Q: What is the target?

A: It is a DUF427 domain-containing protein from Paracoccaceae, possibly just one domain of it. The binder is a 79-residue minibinder.

Q: The target sequence is: MASDIRIRKVPGRWVVRSDGAVLAETADALELEEDTLAPIILFPREDVAMAFLDAEGREDRALGTTQHFALVDASTTTPAVAWSVETPHADAARLAGHIAFDMRKVTVERL

The starting binder is: SDEAVEALVGLSNEDFVRVLEAAVAELRRRGRDADRLARQVRYARANPDRLTPIRKARLIAAFRREGAFPTLRAELRRQ

Modelled complex:
């Protein structure tokens, strides 16, 4: 194994807020842990306000082909707010259909 | 055809959000789980100036995917 990843369902209701508005909310969040990196909380795509996320770029990454998204809200367009592993490799297969958010740009919190 | 879709997209942003809010309320009155649609409509309410025709079409498509387009169309007619 080249890298050590762990994907698990996490308990509770989770929300993503941008500028006070709720961009996503789910009871079915996943947590991705990679070695020493900070955990990432992922949201089922159907629980995200995708209407306001614009696809911007794709690239191949360790977990698989990754689609990046910009957020368009009240007065701003914020690049690279979210990403999705569109074609995950075998050990990341559970990430399919989920959206991760950059916690430096939006708030991800458990209710 | 998409005559109802064009009518919905052509509403003012305020009227568009009102129609979608009414549709969510009607789904809930009928016992449907409308929580996913409700979240997207609340986000649109918080961001009305960003409702371009493309974003309106995406929201309408969300209603279609949830099987809620007939309810949405009925609310358009009431407005």
């Amino acid at each position: 194994m080249a890298s050590d990843i762990r994907i698990r369902k996490v308990p509770g209701r989770w929300v993503v807020r941008s500028d006070g508005a709720v961009l996503a909310e789910t009871a079915d969040a996943l947590e991705l842990e990679e070695d020493t990196l900070a955990p990432i909380i992922l949201f089922p795509r159907e629980d995200v306000a995708m209407a306001f996320l614009d696809a911007e770029g794709r690239e191949d990454r360790a977990l698989g082909t990754t689609q990046h998204f910009a957020l368009v809200d009240a007065s701003t367009t914020t690049p690279a707010v979210a990403w999705s592993v569109e074609t995950p490799h075998a050990d990341a297969a559970r990430l399919a259909g989920h959206i991760a958010f950059d916690m430096r740009k939006v708030t991800v919190e458990r209710l | 055809s998409d005559e109802a879709v064009e009518a919905l997209v052509g509403l003012s942003n305020e009227d568009f959000v009102r129609v979608l809010e009414a549709a969510v309320a009607e789904l809930r009155r009928r016992g449907r789980d409308a929580d996913r649609l409700a979240r997207q409509v609340r986000y649109a309410r918080a961001n009305p100036d960003r409702l371009t025709p493309i974003r309106k079409a995406r929201l309408i498509a969300a209603f279609r995917r949830e099987g809620a387009f007939p309810t949405l169309r009925a609310e358009l007619r009431r407005q």

Where do they meet?

A: The site spans the target's strand A21 to E25, the stretch from E46 to D54, and the loop around V72. It offers hydrophobic side chains such as F52, flanked by acidic ones. The binder faces it with helix 3, helix 4 and the loop between them. All structures and changes in binding here come from computer prediction, with nothing measured at the bench.

Q: What does R42K, in the binder's helix 3, do?

A: Predicted binding is much weaker, and the starting design remains the template, the best design so far. R42 only grazes the target's E25, yet with lysine the mutant has no reliable pose. So slight a contact doesn't explain the loss.

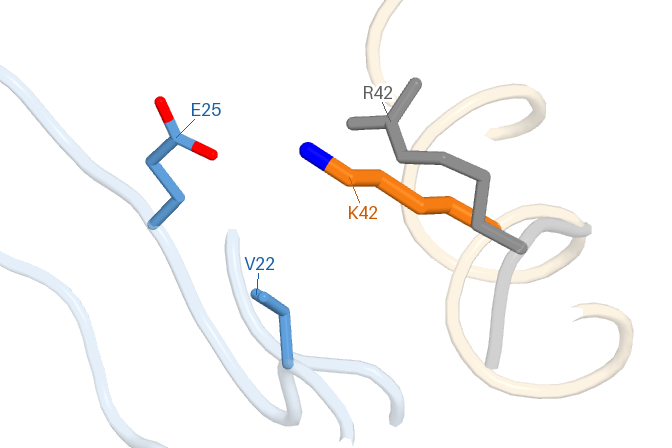
R42K beside target V22 and E25, with the old side chain gray, the new one orange and target residues blue. These views use one predicted model apiece and draw its polar contacts as dashes; the text follows the consensus of the predictions, so the two can differ.

Q: And Y43F in helix 3, with N47V in the loop?

A: The pair gives stronger predicted binding and becomes the template. F43 keeps tyrosine's packing against the target's A21, V22, L23, A49 and F52. Where N47 only brushed target A21, valine rests on target F52, D73 and A74. Binder R36 also gains salt bridges to target E46 and D47. Added hydrophobic packing may help, though neither edit can be credited separately.

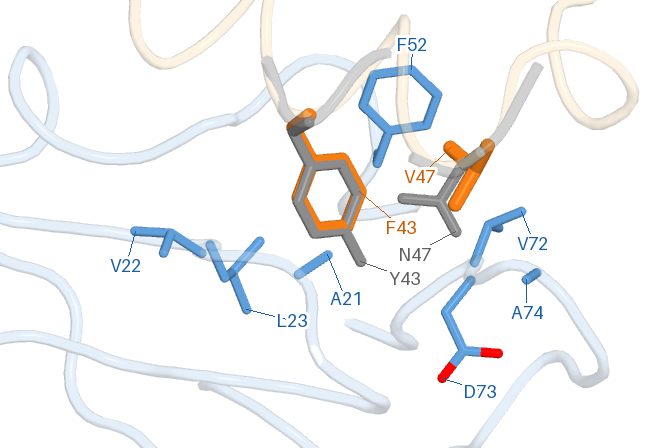
Y43F and N47V near target A21, V22, L23, F52, D73 and A74.

Q: What about R50A in the loop?

A: Predicted binding is weaker, so the template stays. R50 hydrogen-bonds to the target's T77 and the backbone of D73 and T76. Alanine only packs against target F52 and D73, suggesting that arginine's long polar reach matters in this pose.

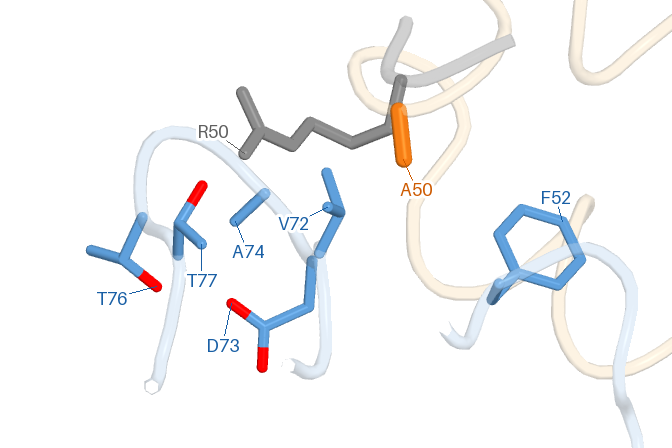
R50A with target F52, D73, T76 and T77.

Q: How do R36L in helix 3 and R58K in helix 4 fare?

A: They weaken predicted binding and are dropped. Leucine still touches the target's E46 but cannot form R36's salt bridges to E46 and D47. Lysine keeps R58's salt bridge to target D54 but loses its hydrogen bond to the A51 backbone. Either loss could be responsible.

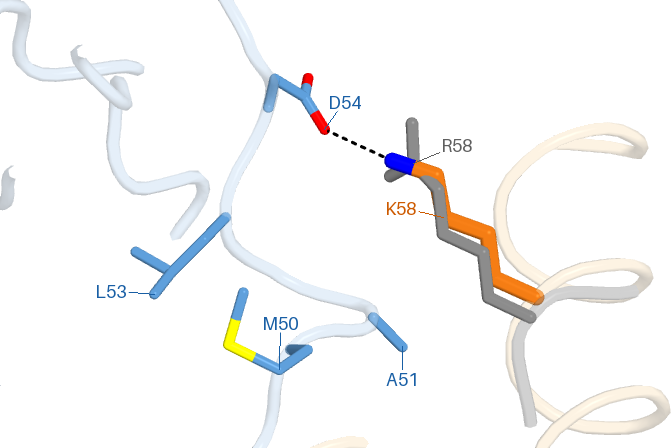
R58K with target M50, A51, L53 and D54.

Q: What happens with I54H in helix 4?

A: Predicted binding is stronger, and this mutant is the new template. Neither isoleucine nor histidine touches the target steadily, so the effect is probably indirect. Binder R55 gains a hydrogen bond to the target's backbone at A51, and R58 at M50 and L53, although binder R50 loses its bond to target T76.

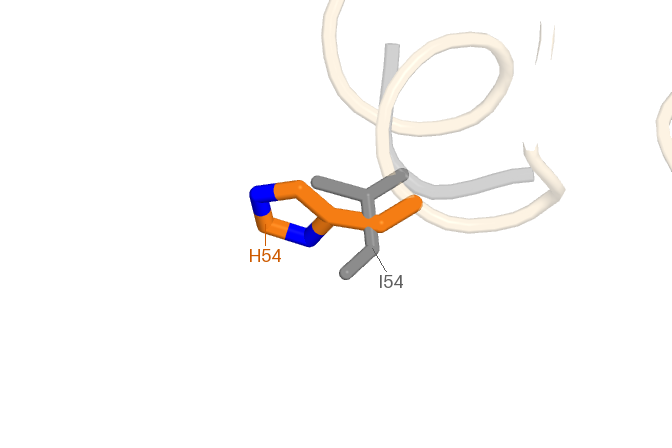
I54H, with no target residue near enough to be drawn.

Q: And R55H with R58N, both in helix 4?

A: The mutant is set aside with far weaker predicted binding. Both arginines form salt bridges to the target's D54, and neither replacement does. H55 hydrogen-bonds to the target's backbone at V72 instead of A51, while N58 keeps the bond to A51 but loses those to M50 and L53.

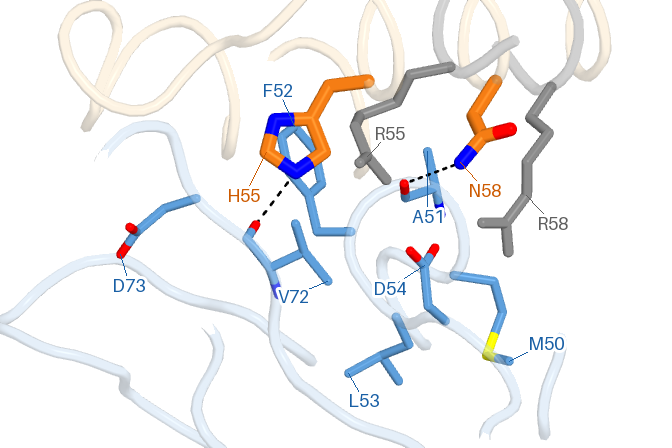
R55H and R58N with target M50, A51, L53, D54 and V72.

Q: What does R55H do by itself?

A: Predicted binding is again much weaker, and the template is unchanged. Histidine still lies against the target's F52 and finds the V72 backbone, but gives up the D54 salt bridge and the A51 hydrogen bond. Being shorter and mostly neutral, it probably suits this acidic spot less well.

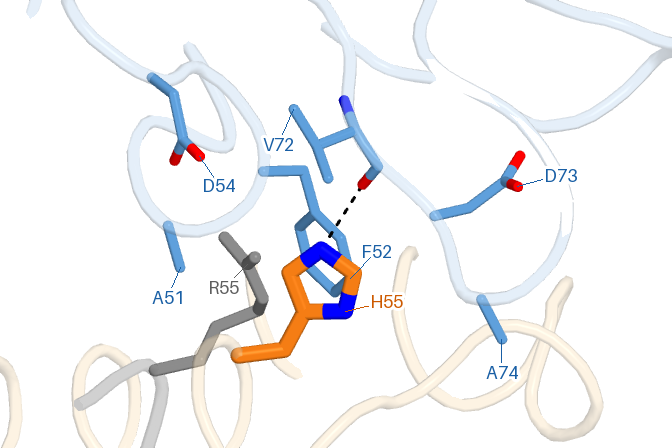
R55H with target A51, F52, D54 and V72.

Q: And R58N by itself?

A: It too makes predicted binding far weaker and is not kept. Asparagine merely touches the target's A51, without arginine's salt bridge to D54 or its bonds to the backbone of M50, A51 and L53. In this pose, that network seems to need a long, charged side chain.

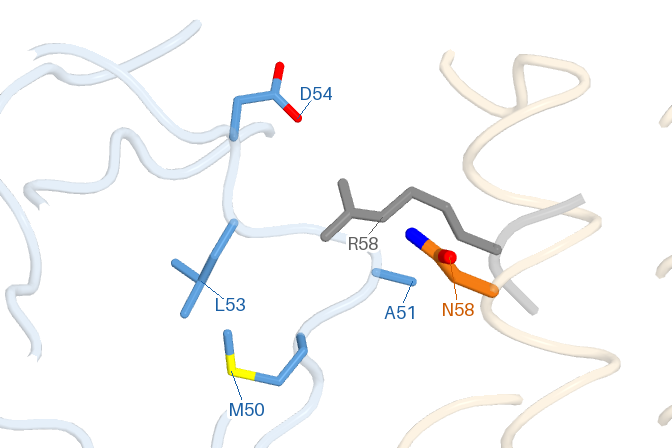
R58N with target M50, A51, L53 and D54.

Q: What about R50H in the loop, with R73E in helix 5?

A: Predicted binding comes out much weaker, so neither is kept. H50 loses arginine's bond to the target's T77 but bonds to the backbone of V72, D73 and A74. Binder position 73 has no steady contact either way. Both edits make the binder less positive opposite an acidic site, which might matter, but the contacts give no clear cause.

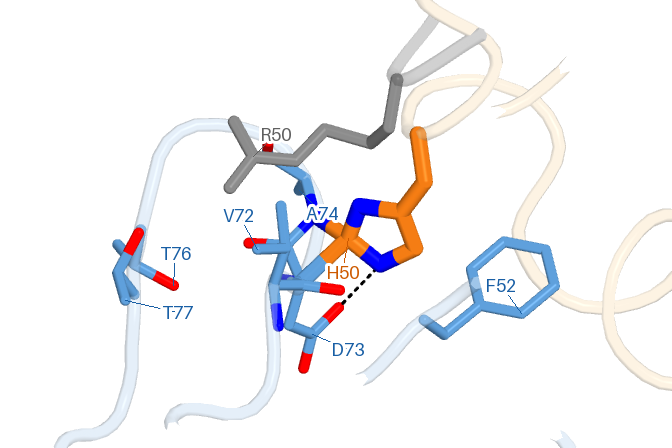
R50H with target V72, D73, A74 and T77.

Q: How do Q40K and F43L, both in helix 3, fare?

A: With these, predicted binding is weaker, and the template stands. Lysine swaps Q40's hydrogen bonds to the target's M50 and A51 backbone for one to the E46 backbone. Leucine keeps target F52 but loses A21 and L23, perhaps covering less surface than the ring. Binder R58 also loses its salt bridge to target D54.

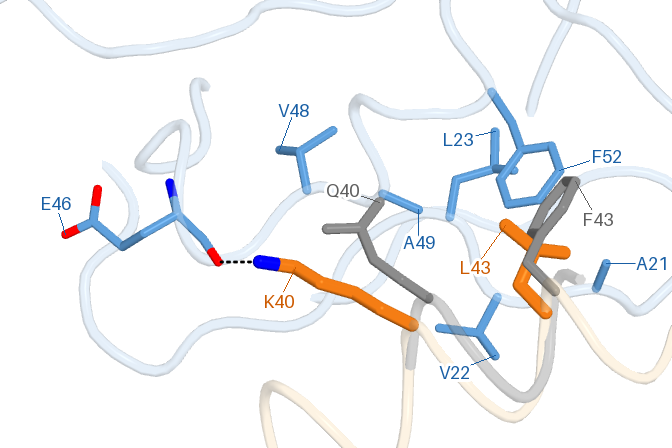
F43L and Q40K with target A21, L23, E46, A49 and F52.

Q: What if V47N restores the loop's original residue?

A: Predicted binding is far weaker, so valine stays. It packs against the target's F52, D73 and A74, whereas asparagine only skims A21 and F52. Binder R39 also loses its bonds to the backbone of target E25 and D47. With this template's other side chains, valine appears to seat the loop better.

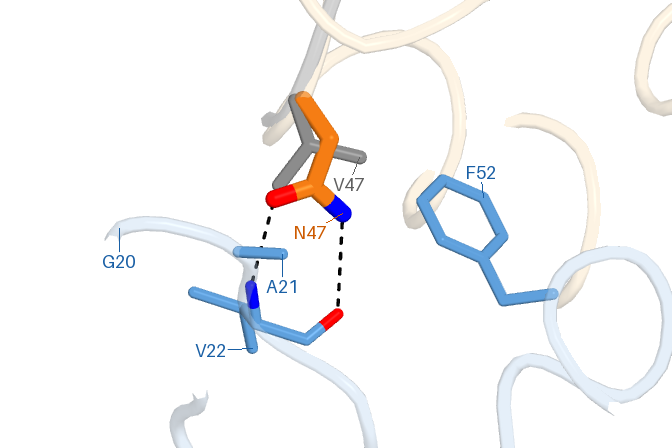
V47N near target G20, A21, V22 and F52, with the old binder overlaid on the new pose.

Q: And R39H in helix 3?

A: It is passed over, with weaker predicted binding. R39 lies along the target's A24 and E25 and hydrogen-bonds to the backbone of E25 and D47. Histidine reaches only D47, so it is probably too short to span both segments.

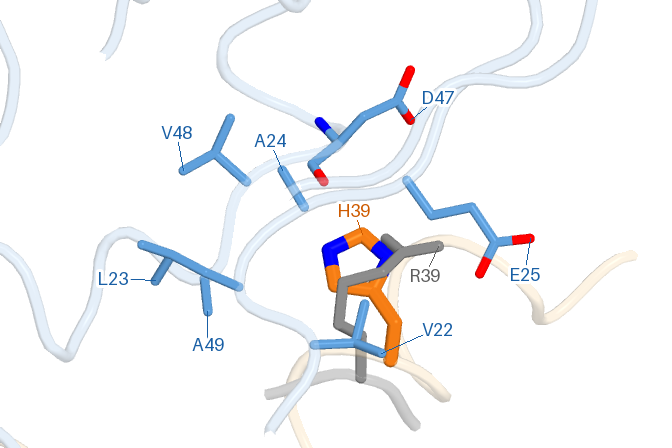
R39H with target A24, E25 and D47.

Q: What do F43L, R50H and R58N do together?

A: Predicted binding is much weaker, and the template stays. The pose shifts, with H50 leaving the target's V72 loop for A21 and F52. N58 hydrogen-bonds to target D54 and the A51 backbone, in place of arginine's wider network. L43 touches only target A49, losing phenylalanine's contacts with A21, L23 and F52.

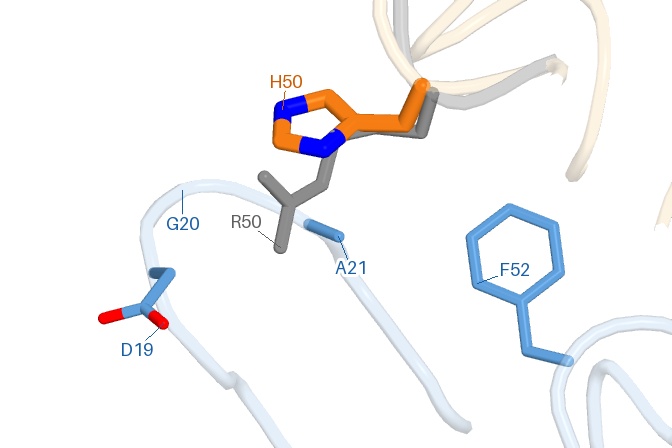
R50H near target D19, G20, A21 and F52, with the old binder overlaid on the new pose.

Q: And just R50H and R58N?

A: This pair also gives far weaker predicted binding and is dropped. H50 stays on the target's V72 loop, bonding to the D73 and A74 backbone but no longer to T77. N58 retains only its packing on target A51. The binder seems to shed polar anchors without finding a new fit.

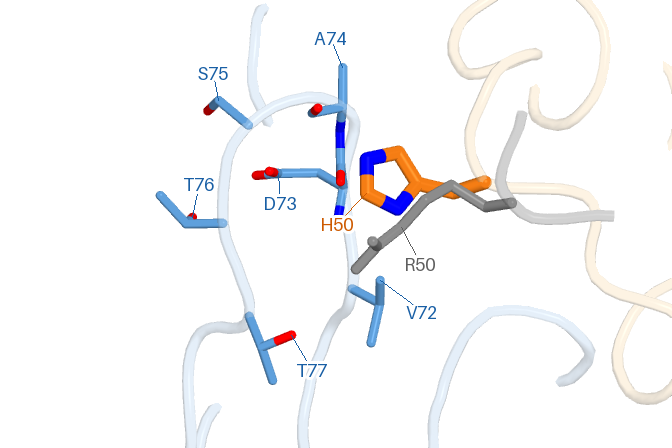
R50H with target V72, D73, A74 and T77.

Q: What about Q40G in helix 3 and L59V in helix 4?

A: Predicted binding becomes much weaker, leaving the template in place. Q40 bonds to the target's M50 and A51 backbone, and L59 packs against target A51 and F52, but the mutant has no dependable pose. Glycine removes a side chain and can loosen a helix, while valine is shorter than leucine, so either may contribute.

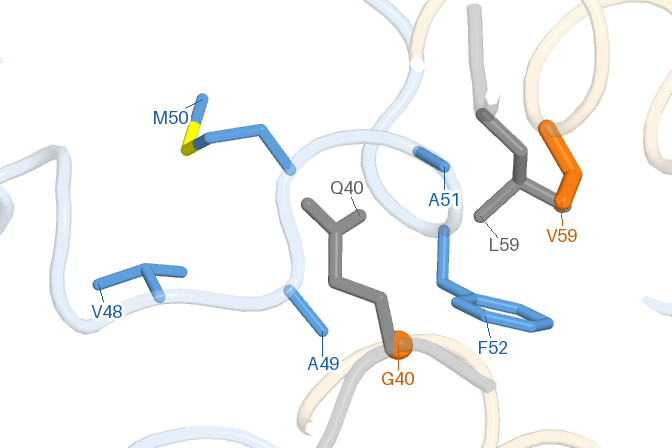
Q40G and L59V with target A49, M50, A51 and F52.

Q: And R36F, L51P and L59I, across helix 3, the loop and helix 4?

A: Predicted binding is far weaker, and none is carried forward. No trustworthy pose emerges. Phenylalanine cannot replace R36's salt bridges to the target's E46 and D47. Proline may distort the loop where L51 meets target F52, and isoleucine changes the shape that L59 presents to target A51 and F52. Their shares cannot be separated.

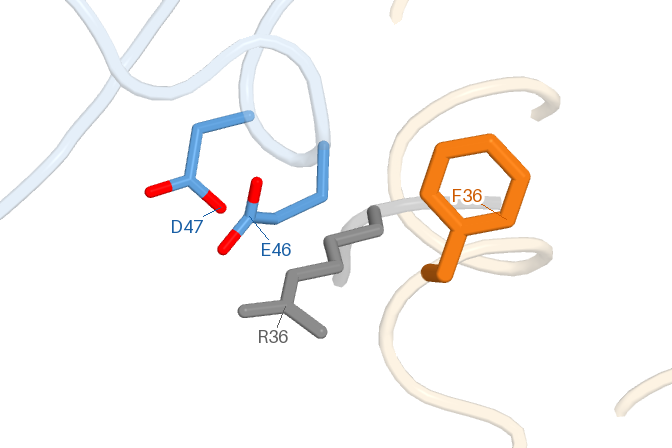
R36F with target E46 and D47.

Q: What do V47N, R50H and R58N do together?

A: Predicted binding is far stronger, and this mutant becomes the template. The pose shifts. N47 trades valine's contacts with the target's D73 and A74 for A21 and V22, hydrogen-bonding to the V22 backbone. H50 moves from the target's V72 loop onto G20, A21 and F52. N58 loses the salt bridge but hydrogen-bonds to target D54 and the A51 backbone, while binder R39 gains a salt bridge to target D47.

V47N alone and the other two as a pair each give much weaker predicted binding, so the edits depend on one another. Plausibly, replacing the arginines lets the binder move, and N47 secures the new position.

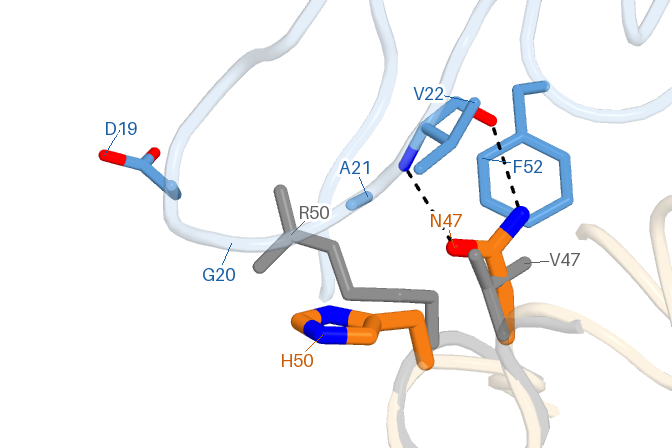
R50H and V47N with target G20, A21, V22 and F52, with the old binder overlaid on the new pose.

Q: How do F43S in helix 3 and R55Q in helix 4 fare?

A: They leave predicted binding much weaker and are not adopted. F43 now packs against the target's A24, D47, V48 and A49, while serine touches only A49. Q55 keeps arginine's contact with target F52 and its bond to the V72 backbone. That points toward the missing ring, though the lost charge could also matter.

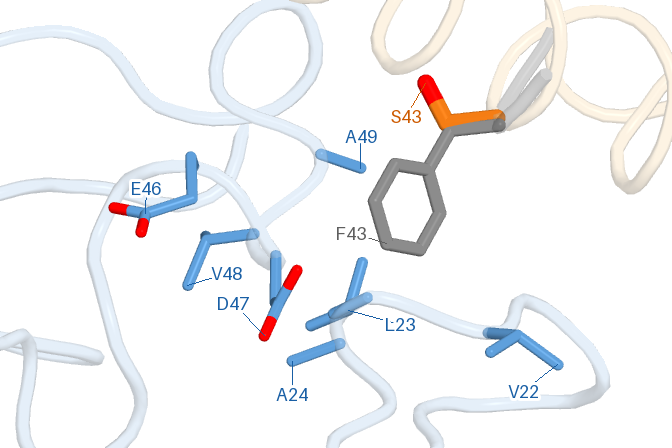
F43S with target A24, D47, V48 and A49.

Q: Which design is best overall?

A: It is the mutant made with V47N, R50H and R58N, whose predicted binding is far stronger than the start's, with a confidently modelled interface. Since position 47 returns to asparagine, its net edits are Y43F, R50H, I54H and R58N.

Its sequence is: SDEAVEALVGLSNEDFVRVLEAAVAELRRRGRDADRLARQVRFARANPDHLTPHRKANLIAAFRREGAFPTLRAELRRQ

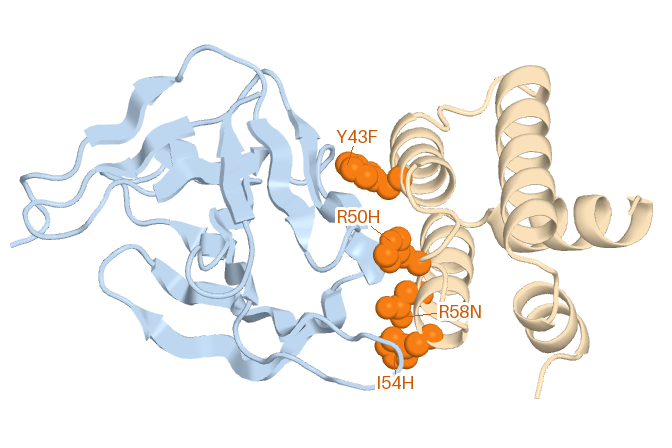
The final complex, with the target pale blue, the binder pale orange and side chains that differ from the start as orange spheres.

Q: What does this target want from a binder?

A: The predictions favor an aromatic ring at binder position 43, with leucines at 51 and 59 against the target's F52 and A51. Polar side chains surround them: R39 pairs with target D47, Q40 bonds to the backbone of target V48 and M50, and R55 to that of target V72. In the final pose, binder H54 also hydrogen-bonds to target D54.

Binder positions 47, 50 and 58 are best chosen as a set. Valine with two arginines suits the earlier pose, while asparagine, histidine and asparagine suit the preferred one, reaching the target's A21, V22 and D54. The predictions argue against the partial mixtures tried, small side chains at 43, histidine at 39 or 55, and lysine at 42, despite how little that position touches the target.